# Fitting a helical minibinder to a leafhopper AIMP1-like protein

How does a small helical protein cover a surface where aromatic and aliphatic side chains lie among histidines, charged residues and open backbone groups? It has to bury the greasy parts without stranding polar atoms away from water. That was the problem posed by this site of strands and loops on aminoacyl tRNA synthase complex-interacting multifunctional protein 1-like isoform X1, from Macrosteles quadrilineatus.

Target sequence: MAPSFKVPGPIDFRRFDIRIARIHHIFPMEKFIDGCTNNMHNMHYYKGPEDDLDMDIKLVINDVAKHYPEDALIDKMVVMLCNCFVTEIDQFKNRGKFLCAVSGDKVELLLPPPGGSEGDEVIVDGFPRDPDEPFMMPHEHAFELVSPDFKVDSSGQAVYKDIPLKVEGKGIIKAETLYDCPIKFL

Starting binder, 69 residues: GLSPRENYIVSAIALLVLQILGYIESEDEVQEKLRESRGKEADEVIEELLERIDPEDREEFERHVDRYR

Folding the sequences together gives this model.
Amino acid sequence: MAPSFKVPGPIDFRRFDIRIARIHHIFPMEKFIDGCTNNMHNMHYYKGPEDDLDMDIKLVINDVAKHYPEDALIDKMVVMLCNCFVTEIDQFKNRGKFLCAVSGDKVELLLPPPGGSEGDEVIVDGFPRDPDEPFMMPHEHAFELVSPDFKVDSSGQAVYKDIPLKVEGKGIIKAETLYDCPIKFL
Amino acid sequence: GLSPRENYIVSAIALLVLQILGYIESEDEVQEKLRESRGKEADEVIEELLERIDPEDREEFERHVDRYR
């Protein structure tokens, strides 16, 4: 039996594959795709055995860079949803979404804890990870049903259903300045 | 020098620039070529890719990759 026969789990955080990622390069797509504003490139490095260089390369396409100084995002550590349904923009596949604090017109990438590394899993106590693979399929609407429960609390912590998002052994994911507001997946 | 991981990342950036410039048609081709570059130094990959790029596009390609060389 190629596919697992496990019963589909609850539609909650456990479906989401949220990880720490690094923005390795940015492509300003407006030169190449009419109507695109800023586009971002993010490569998610898979941490395998020492001699295994398989990497999960993910292109993330959005306009988050317009909220930052030019070139401020290269090498920035970010918090990324890795298993959203793939969408296409021209010949490019958007394979991820960044978690951002959003308040009015202000958008801010969430901050990993100190010591966070590319590929580190983001966890929420009480919701053991069981992400959909390879992607959350649209027909269950898991993204739309789960994503509204993410927010930044009044102390600046990123939370899901009021439980902190964290990296095991490293700390809590936080917003820099935008508190008491929704988290959007961009 | 660059570590094996760093060489792989820079090679990926170079291949994606080729896709953006229209020399590679799909992400699947990028992934295939990236796997074929395993074990090579990024400079070696970049030099091979430059041979495929028309002269008018070389400055744009180099602008993206020279940051990492």

Nothing was measured in a lab: the structures and the verdict on each mutant both came from a prediction model. Each mutant was made from the running best and compared with it, and all replacements were in the binder.

## R to K at position 38

Predicted affinity was essentially unchanged, so the starting design remained the running best. In this loop, arginine had only grazed target D51, D52 and L53, whereas lysine rested against L53. The replacement kept a long, positive side chain, which probably explained the tie.

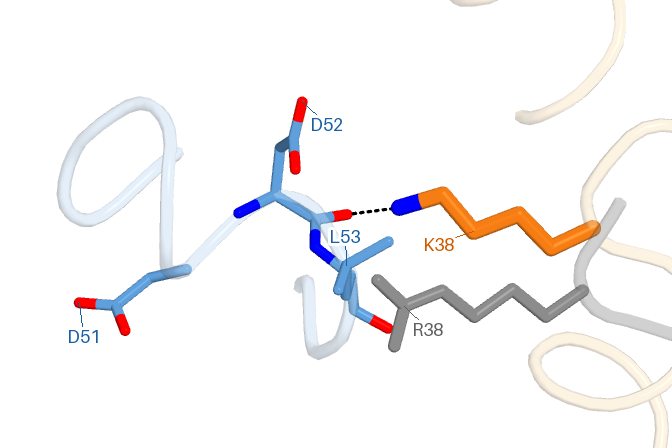
R to K at position 38, with the old side chain gray, the new one orange and target D51, D52 and L53 blue. Dashes in these pictures mark polar contacts in a single prediction; only those that persist from model to model count as bonds in the text.

## I to S at position 13, Q to P at 31, E to K at 60, Y to L at 68

This mutant suffered a large predicted loss and could not be placed reliably on the target. Binder I13 and Y68 had both lain against target H25, with Y68 also hydrogen bonding to it and to the H24 backbone. Leucine could not make those bonds, serine offered little hydrophobic surface, and proline may have distorted helix 2. No single cause was isolated.

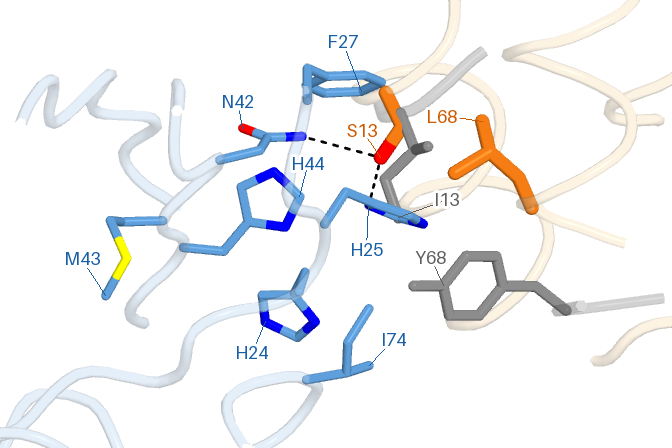
I to S at position 13 and Y to L at 68, with target H24, H25 and I74.

## H to G at position 64

By the model, this mutant was far less likely to bind. Binder H64, in helix 4, had hydrogen bonded to target H25, and with glycine no dependable binding arrangement emerged. Losing the bond probably hurt, and glycine's flexibility may also have loosened the helix.

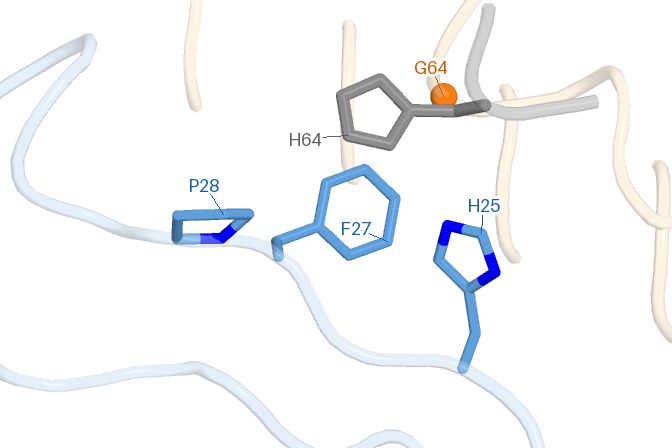
H to G at position 64, with target H25, F27 and P28.

## I to F at position 20

Predicted affinity stayed about level, and the replacement was not kept. From helix 1, isoleucine had contacted target F27, M29, F32 and F92. Phenylalanine reached P28 and K31 but let go of F92, apparently an even trade.

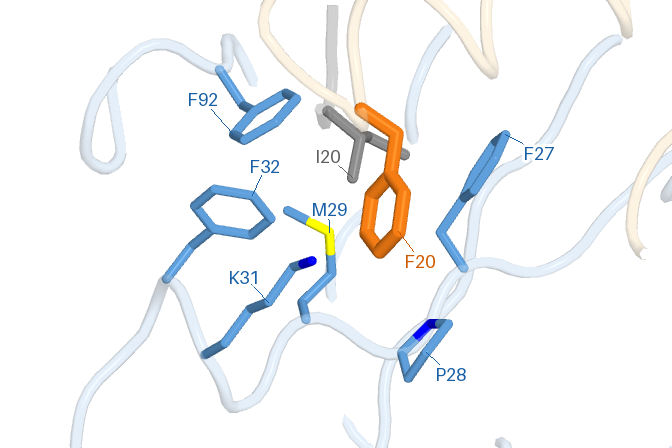
I to F at position 20, with target F27, P28, M29, K31, F32 and F92.

## R to T at position 5, L to Q at 16, V to F at 17, R to N at 38

Predicted affinity decreased sharply, leaving no trustworthy complex. Binder L16 and V17 had both covered target F27, while binder R5 formed a salt bridge with target E118. A polar glutamine and a bulky phenylalanine may have spoiled the fit around F27, although the lost charges could also have contributed.

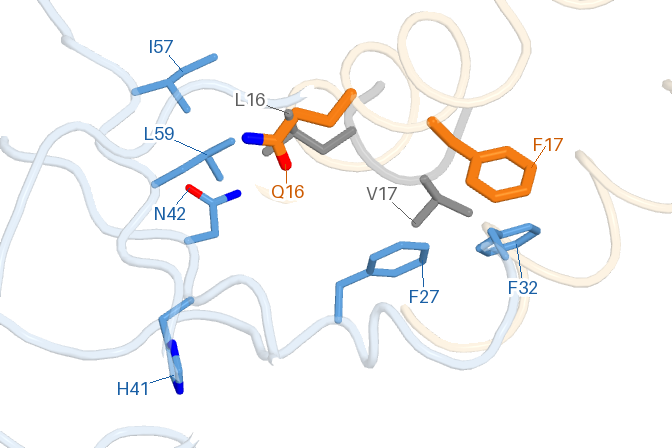
L to Q at position 16 and V to F at 17, with target F27, H41 and I57.

## P to Q at position 4, L to I at 16, E to Y at 27, H to S at 64

The result was a predicted loss. Binder Q4 met target L53, and binder I16 lay against target F27 and L59. In helix 2, Y27 gave up the salt bridge to target R95 but hydrogen bonded to the I57 backbone. Binder S64 only brushed target H25. The broken polar pairings plausibly outweighed the new contacts.

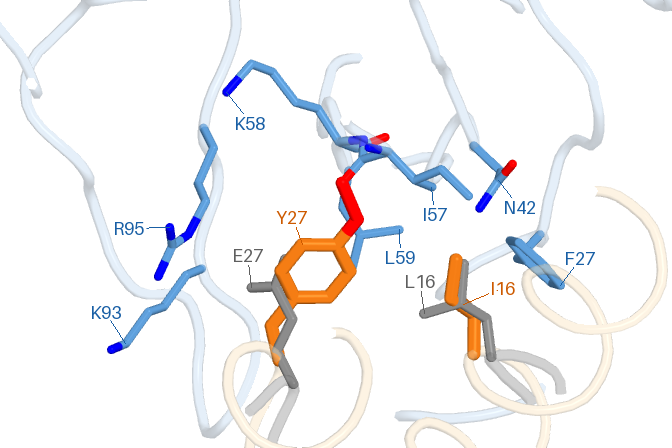
E to Y at position 27 and L to I at 16, with target F27, I57, L59 and R95.

## L to I at position 21, R to Y at 63, H to D at 64, R to K at 67

A large predicted loss followed, with no reliable placement of the binder. Replacing R63 removed a positive charge near target K31, but any benefit was swamped. Losing H64 was again a suspect, though binder L21 and R67 had also made contacts, with target F32 and I74 respectively.

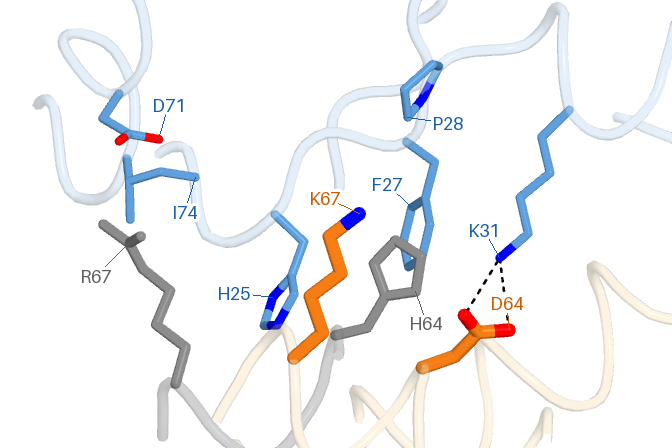
H to D at position 64 and R to K at 67, with target H25, K31 and I74.

## H to V at position 64

Predicted affinity decreased, and the binding arrangement was uncertain. Valine offered more bulk than glycine but still no side-chain hydrogen bond to target H25. Every mutant lacking H64 had fared worse, suggesting that histidine's reach and polar ring both suited this spot.

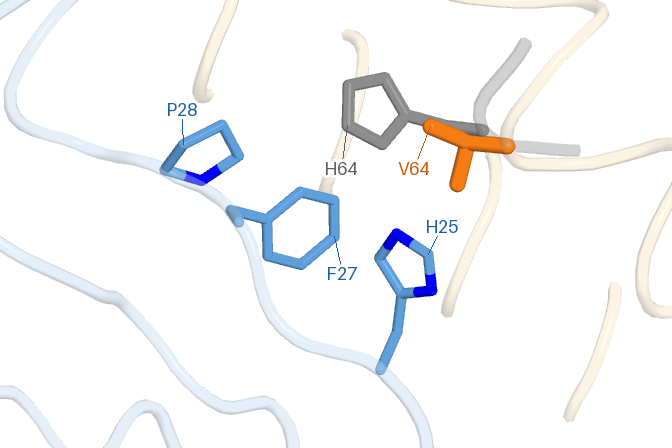
H to V at position 64, with target H25, F27 and P28.

## I to Y at position 20

Predicted affinity increased, and this mutant became the running best. Tyrosine kept isoleucine's contacts with target F27 and F32, exchanged M29 and F92 for P28 and K31, and hydrogen bonded to the P28 backbone.

Phenylalanine had covered much the same surface without a predicted gain, so the hydroxyl was the likely difference. It let a ring that suited the aromatic patch also satisfy a backbone group beside it.

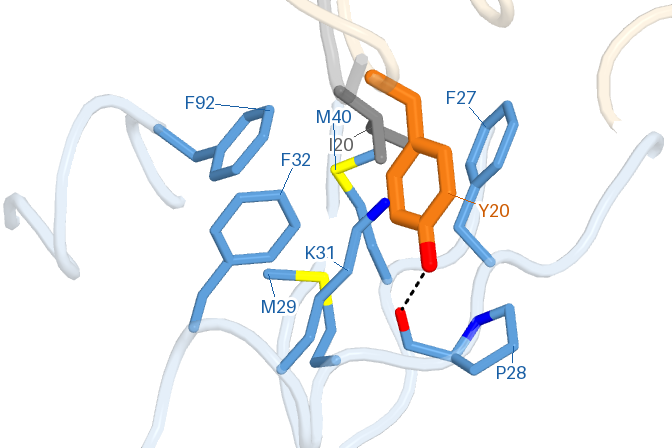
I to Y at position 20, with target F27, P28, K31 and F32.

## R to A at position 5, Y to H at 20, E to Y at 27, Y to I at 68

The model judged this mutant much less likely to bind and found no convincing complex. All the replaced residues had made polar links: R5 to target Y46 and E118, Y20 to target P28, E27 to target R95, and Y68 to target H24 and H25. Disturbing them together probably removed too many anchors.

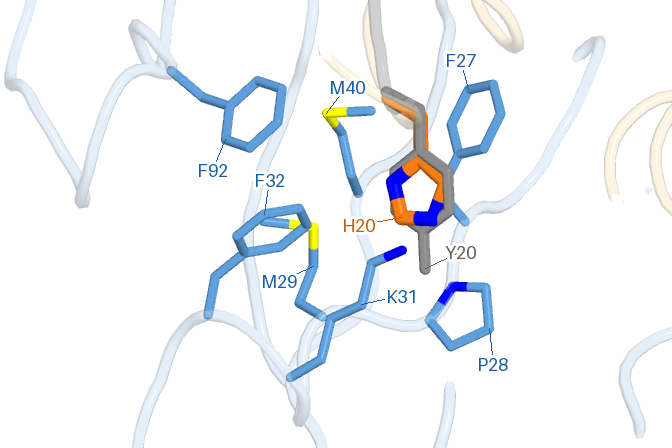
Y to H at position 20, laid onto the earlier design's pose, with target F27, P28, K31 and F32.

## P to V at position 4, R to I at 5, Y to F at 8, E to I at 60

These replacements brought a predicted loss. Binder I5 lacked arginine's hydrogen bond to target Y46 and salt bridge to E118, and binder F8 held target M55 but lost L53. Positions 4 and 60 had scarcely touched the target beforehand, so the changes at 5 and 8 seemed the likelier causes.

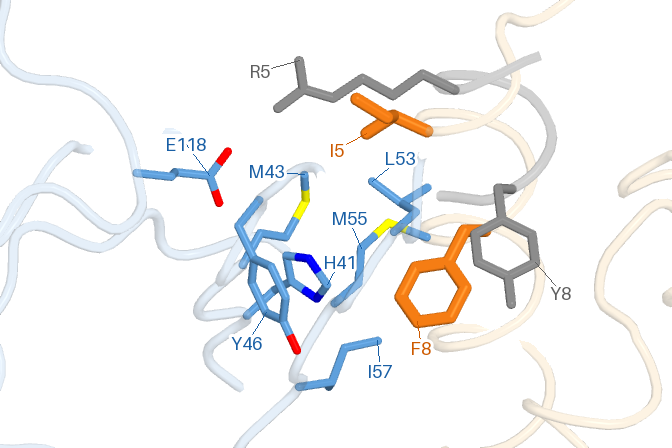
R to I at position 5 and Y to F at 8, with target Y46, L53, M55 and E118.

## A to Y at position 12

Predicted affinity decreased. Alanine, in helix 1, had skimmed target M55 and I57, while tyrosine pressed against N42 and I57. However, binder I13 lost target H24, binder L16 lost target I57, and binder E27 lost target L59. The large ring may have made its own contacts by displacing its neighbours.

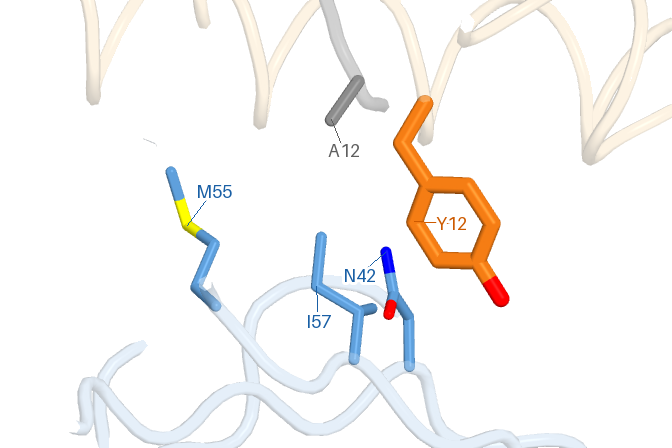
A to Y at position 12, with target N42, M55 and I57.

## Y to H at position 8

This replacement gave a predicted gain and joined Y20 in the running best. Tyrosine had rested on target L53 and M55 from early in helix 1. Histidine kept M55, met D52 and hydrogen bonded to the D52 backbone, while binder R38 settled against target L53. The smaller ring seemingly put a polar atom where this target loop could use it.

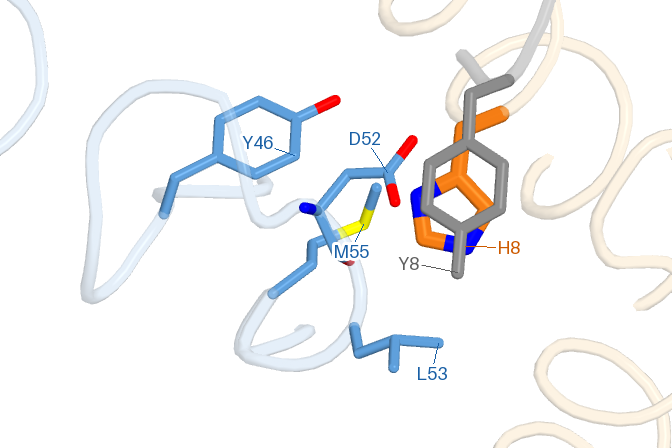
Y to H at position 8, with target Y46, D52, L53 and M55.

## I to W at position 9, A to T at 12, L to M at 16, L to I at 34

By the model, this mutant was less likely to bind. Binder W9 exchanged target Y46 for H44, and binder M16 lost target I57, although T12 and I34 made firmer contact with target M55 and I57 respectively. Extra bulk along helix 1 may have fitted poorly, but the contacts gave no clear explanation.

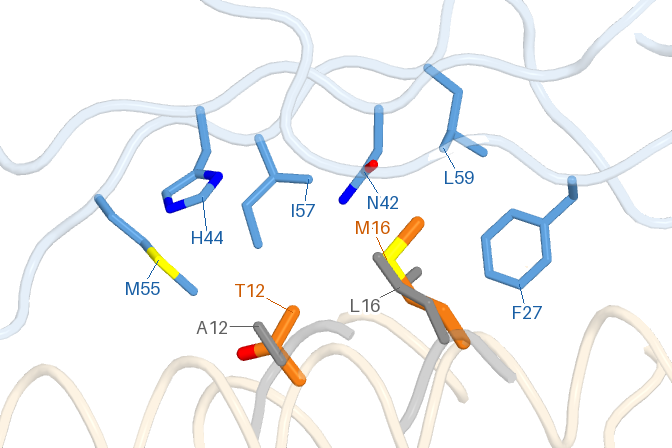
L to M at position 16 and A to T at 12, with target F27, M55, I57 and L59.

## R to K at position 38, alongside H8 and Y20

There was no appreciable change in predicted affinity, and the running best kept arginine. Both side chains lay against target L53, which either one's hydrocarbon stem could presumably cover.

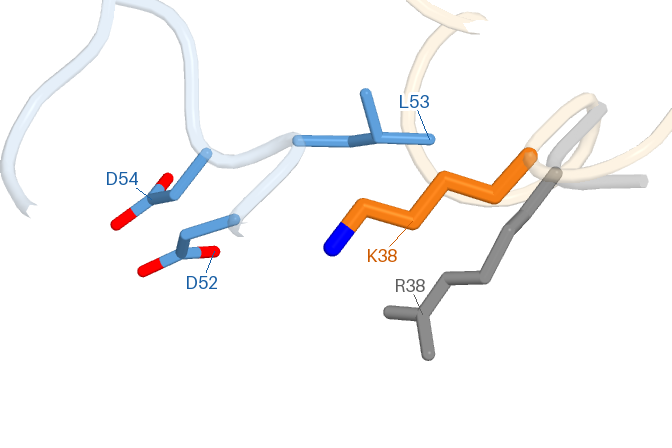
R to K at position 38, with target D52, L53 and D54.

## Q to R at position 19, G to R at 22, E to F at 27, L to F at 34

Predicted affinity decreased steeply, and the binder had no dependable placement. Its Q19 had contacted target F92, and its E27 had paired with target R95. Removing that acid while adding arginines may have created repulsion near target K93 and R95, though crowding by the new rings was also possible.

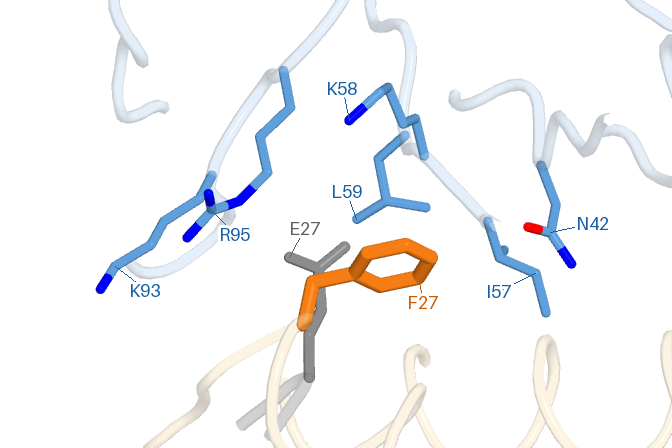
E to F at position 27, with target L59, K93 and R95.

## Y to P at position 68

The mutant showed a predicted loss. Tyrosine, at the end of helix 4, had covered target H25 and hydrogen bonded to both H25 and the H24 backbone. Proline made no lasting contact. This lone replacement supported a role for the tyrosine, although proline may also have frayed the helix.

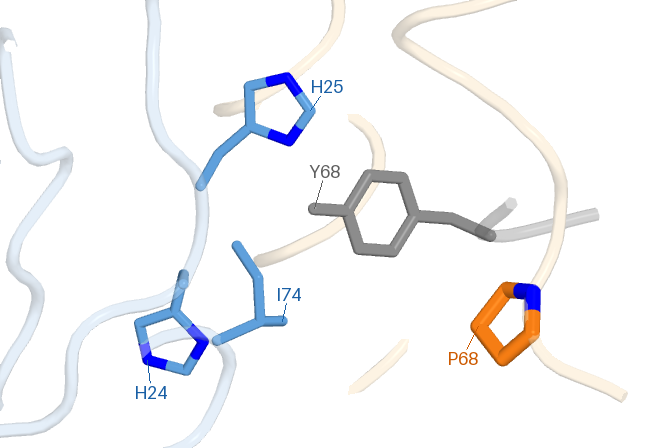
Y to P at position 68, with target H24, H25 and I74.

## L to I at position 16, V to A at 17, E to D at 25, R to K at 38

Together these produced a predicted gain and were carried forward. Binder I16 kept target F27, I57 and L59 but dropped N42, and the smaller A17 still reached target F27. In the binder's loops, D25 stayed only loosely near target Q91, and K38 remained on target L53.

Helix 1 may have seated more comfortably over target F27, but such similar contacts did not establish a cause. K38 alone had been neutral, and I16 had appeared earlier in a losing mutant.

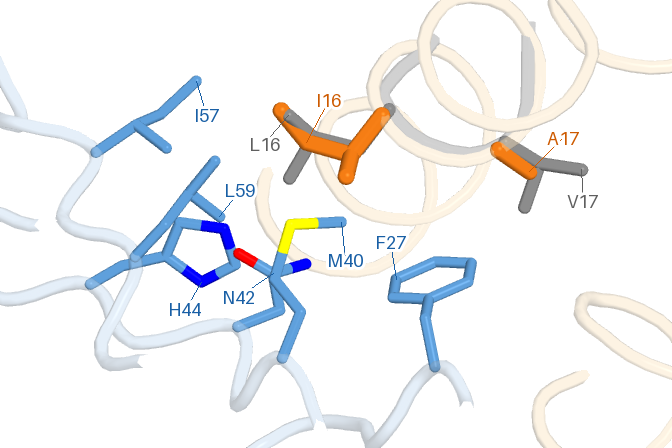
L to I at position 16 and V to A at 17, with target F27, N42, I57 and L59.

## The final design and what the predictions favored

That last mutant was the overall best, with a large predicted gain over the start. It carried H8, I16, A17, Y20, D25 and K38, and its interface was modelled with confidence.

Final sequence: GLSPRENHIVSAIALIALQYLGYIDSEDEVQEKLRESKGKEADEVIEELLERIDPEDREEFERHVDRYR

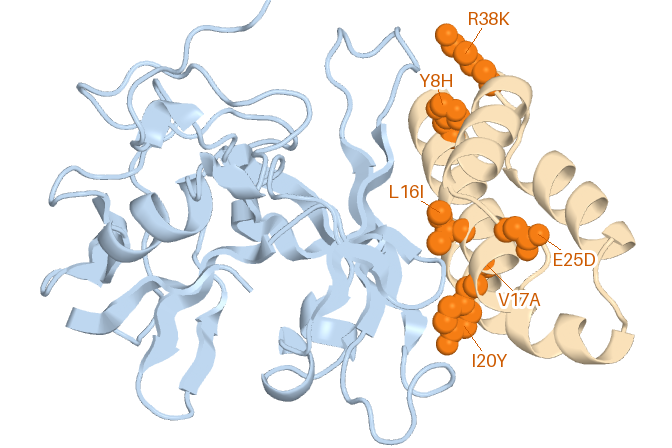
The final complex, with the target pale blue, the binder pale orange and side chains that differ from the start as orange spheres.

The predictions favored a compact hydrophobic face on helix 1. Binder I9 and I13 covered target H24, while A12, I16 and A17 together met target F27, H44, I57 and L59. Binder L34 added cover on target M55 and I57.

Around that face, they favored rings able to hydrogen bond. Binder Y20 reached the target P28 backbone, and binder H8 reached the backbone of a target loop, at D52 initially and L53 in the final design. Binder H64 and Y68 both held target H25. The best design also retained R5 against target Y46 and E27 paired with target R95, though neither was tested alone. Position 38 accepted arginine or lysine.

The predictions argued against giving up H64 or Y68 and against a large ring at position 12. Less directly, they disfavored stripping the charges from positions 5 and 27. What this target appeared to want was modest hydrophobic side chains in the middle of the interface and well-placed hydrogen bonds around them.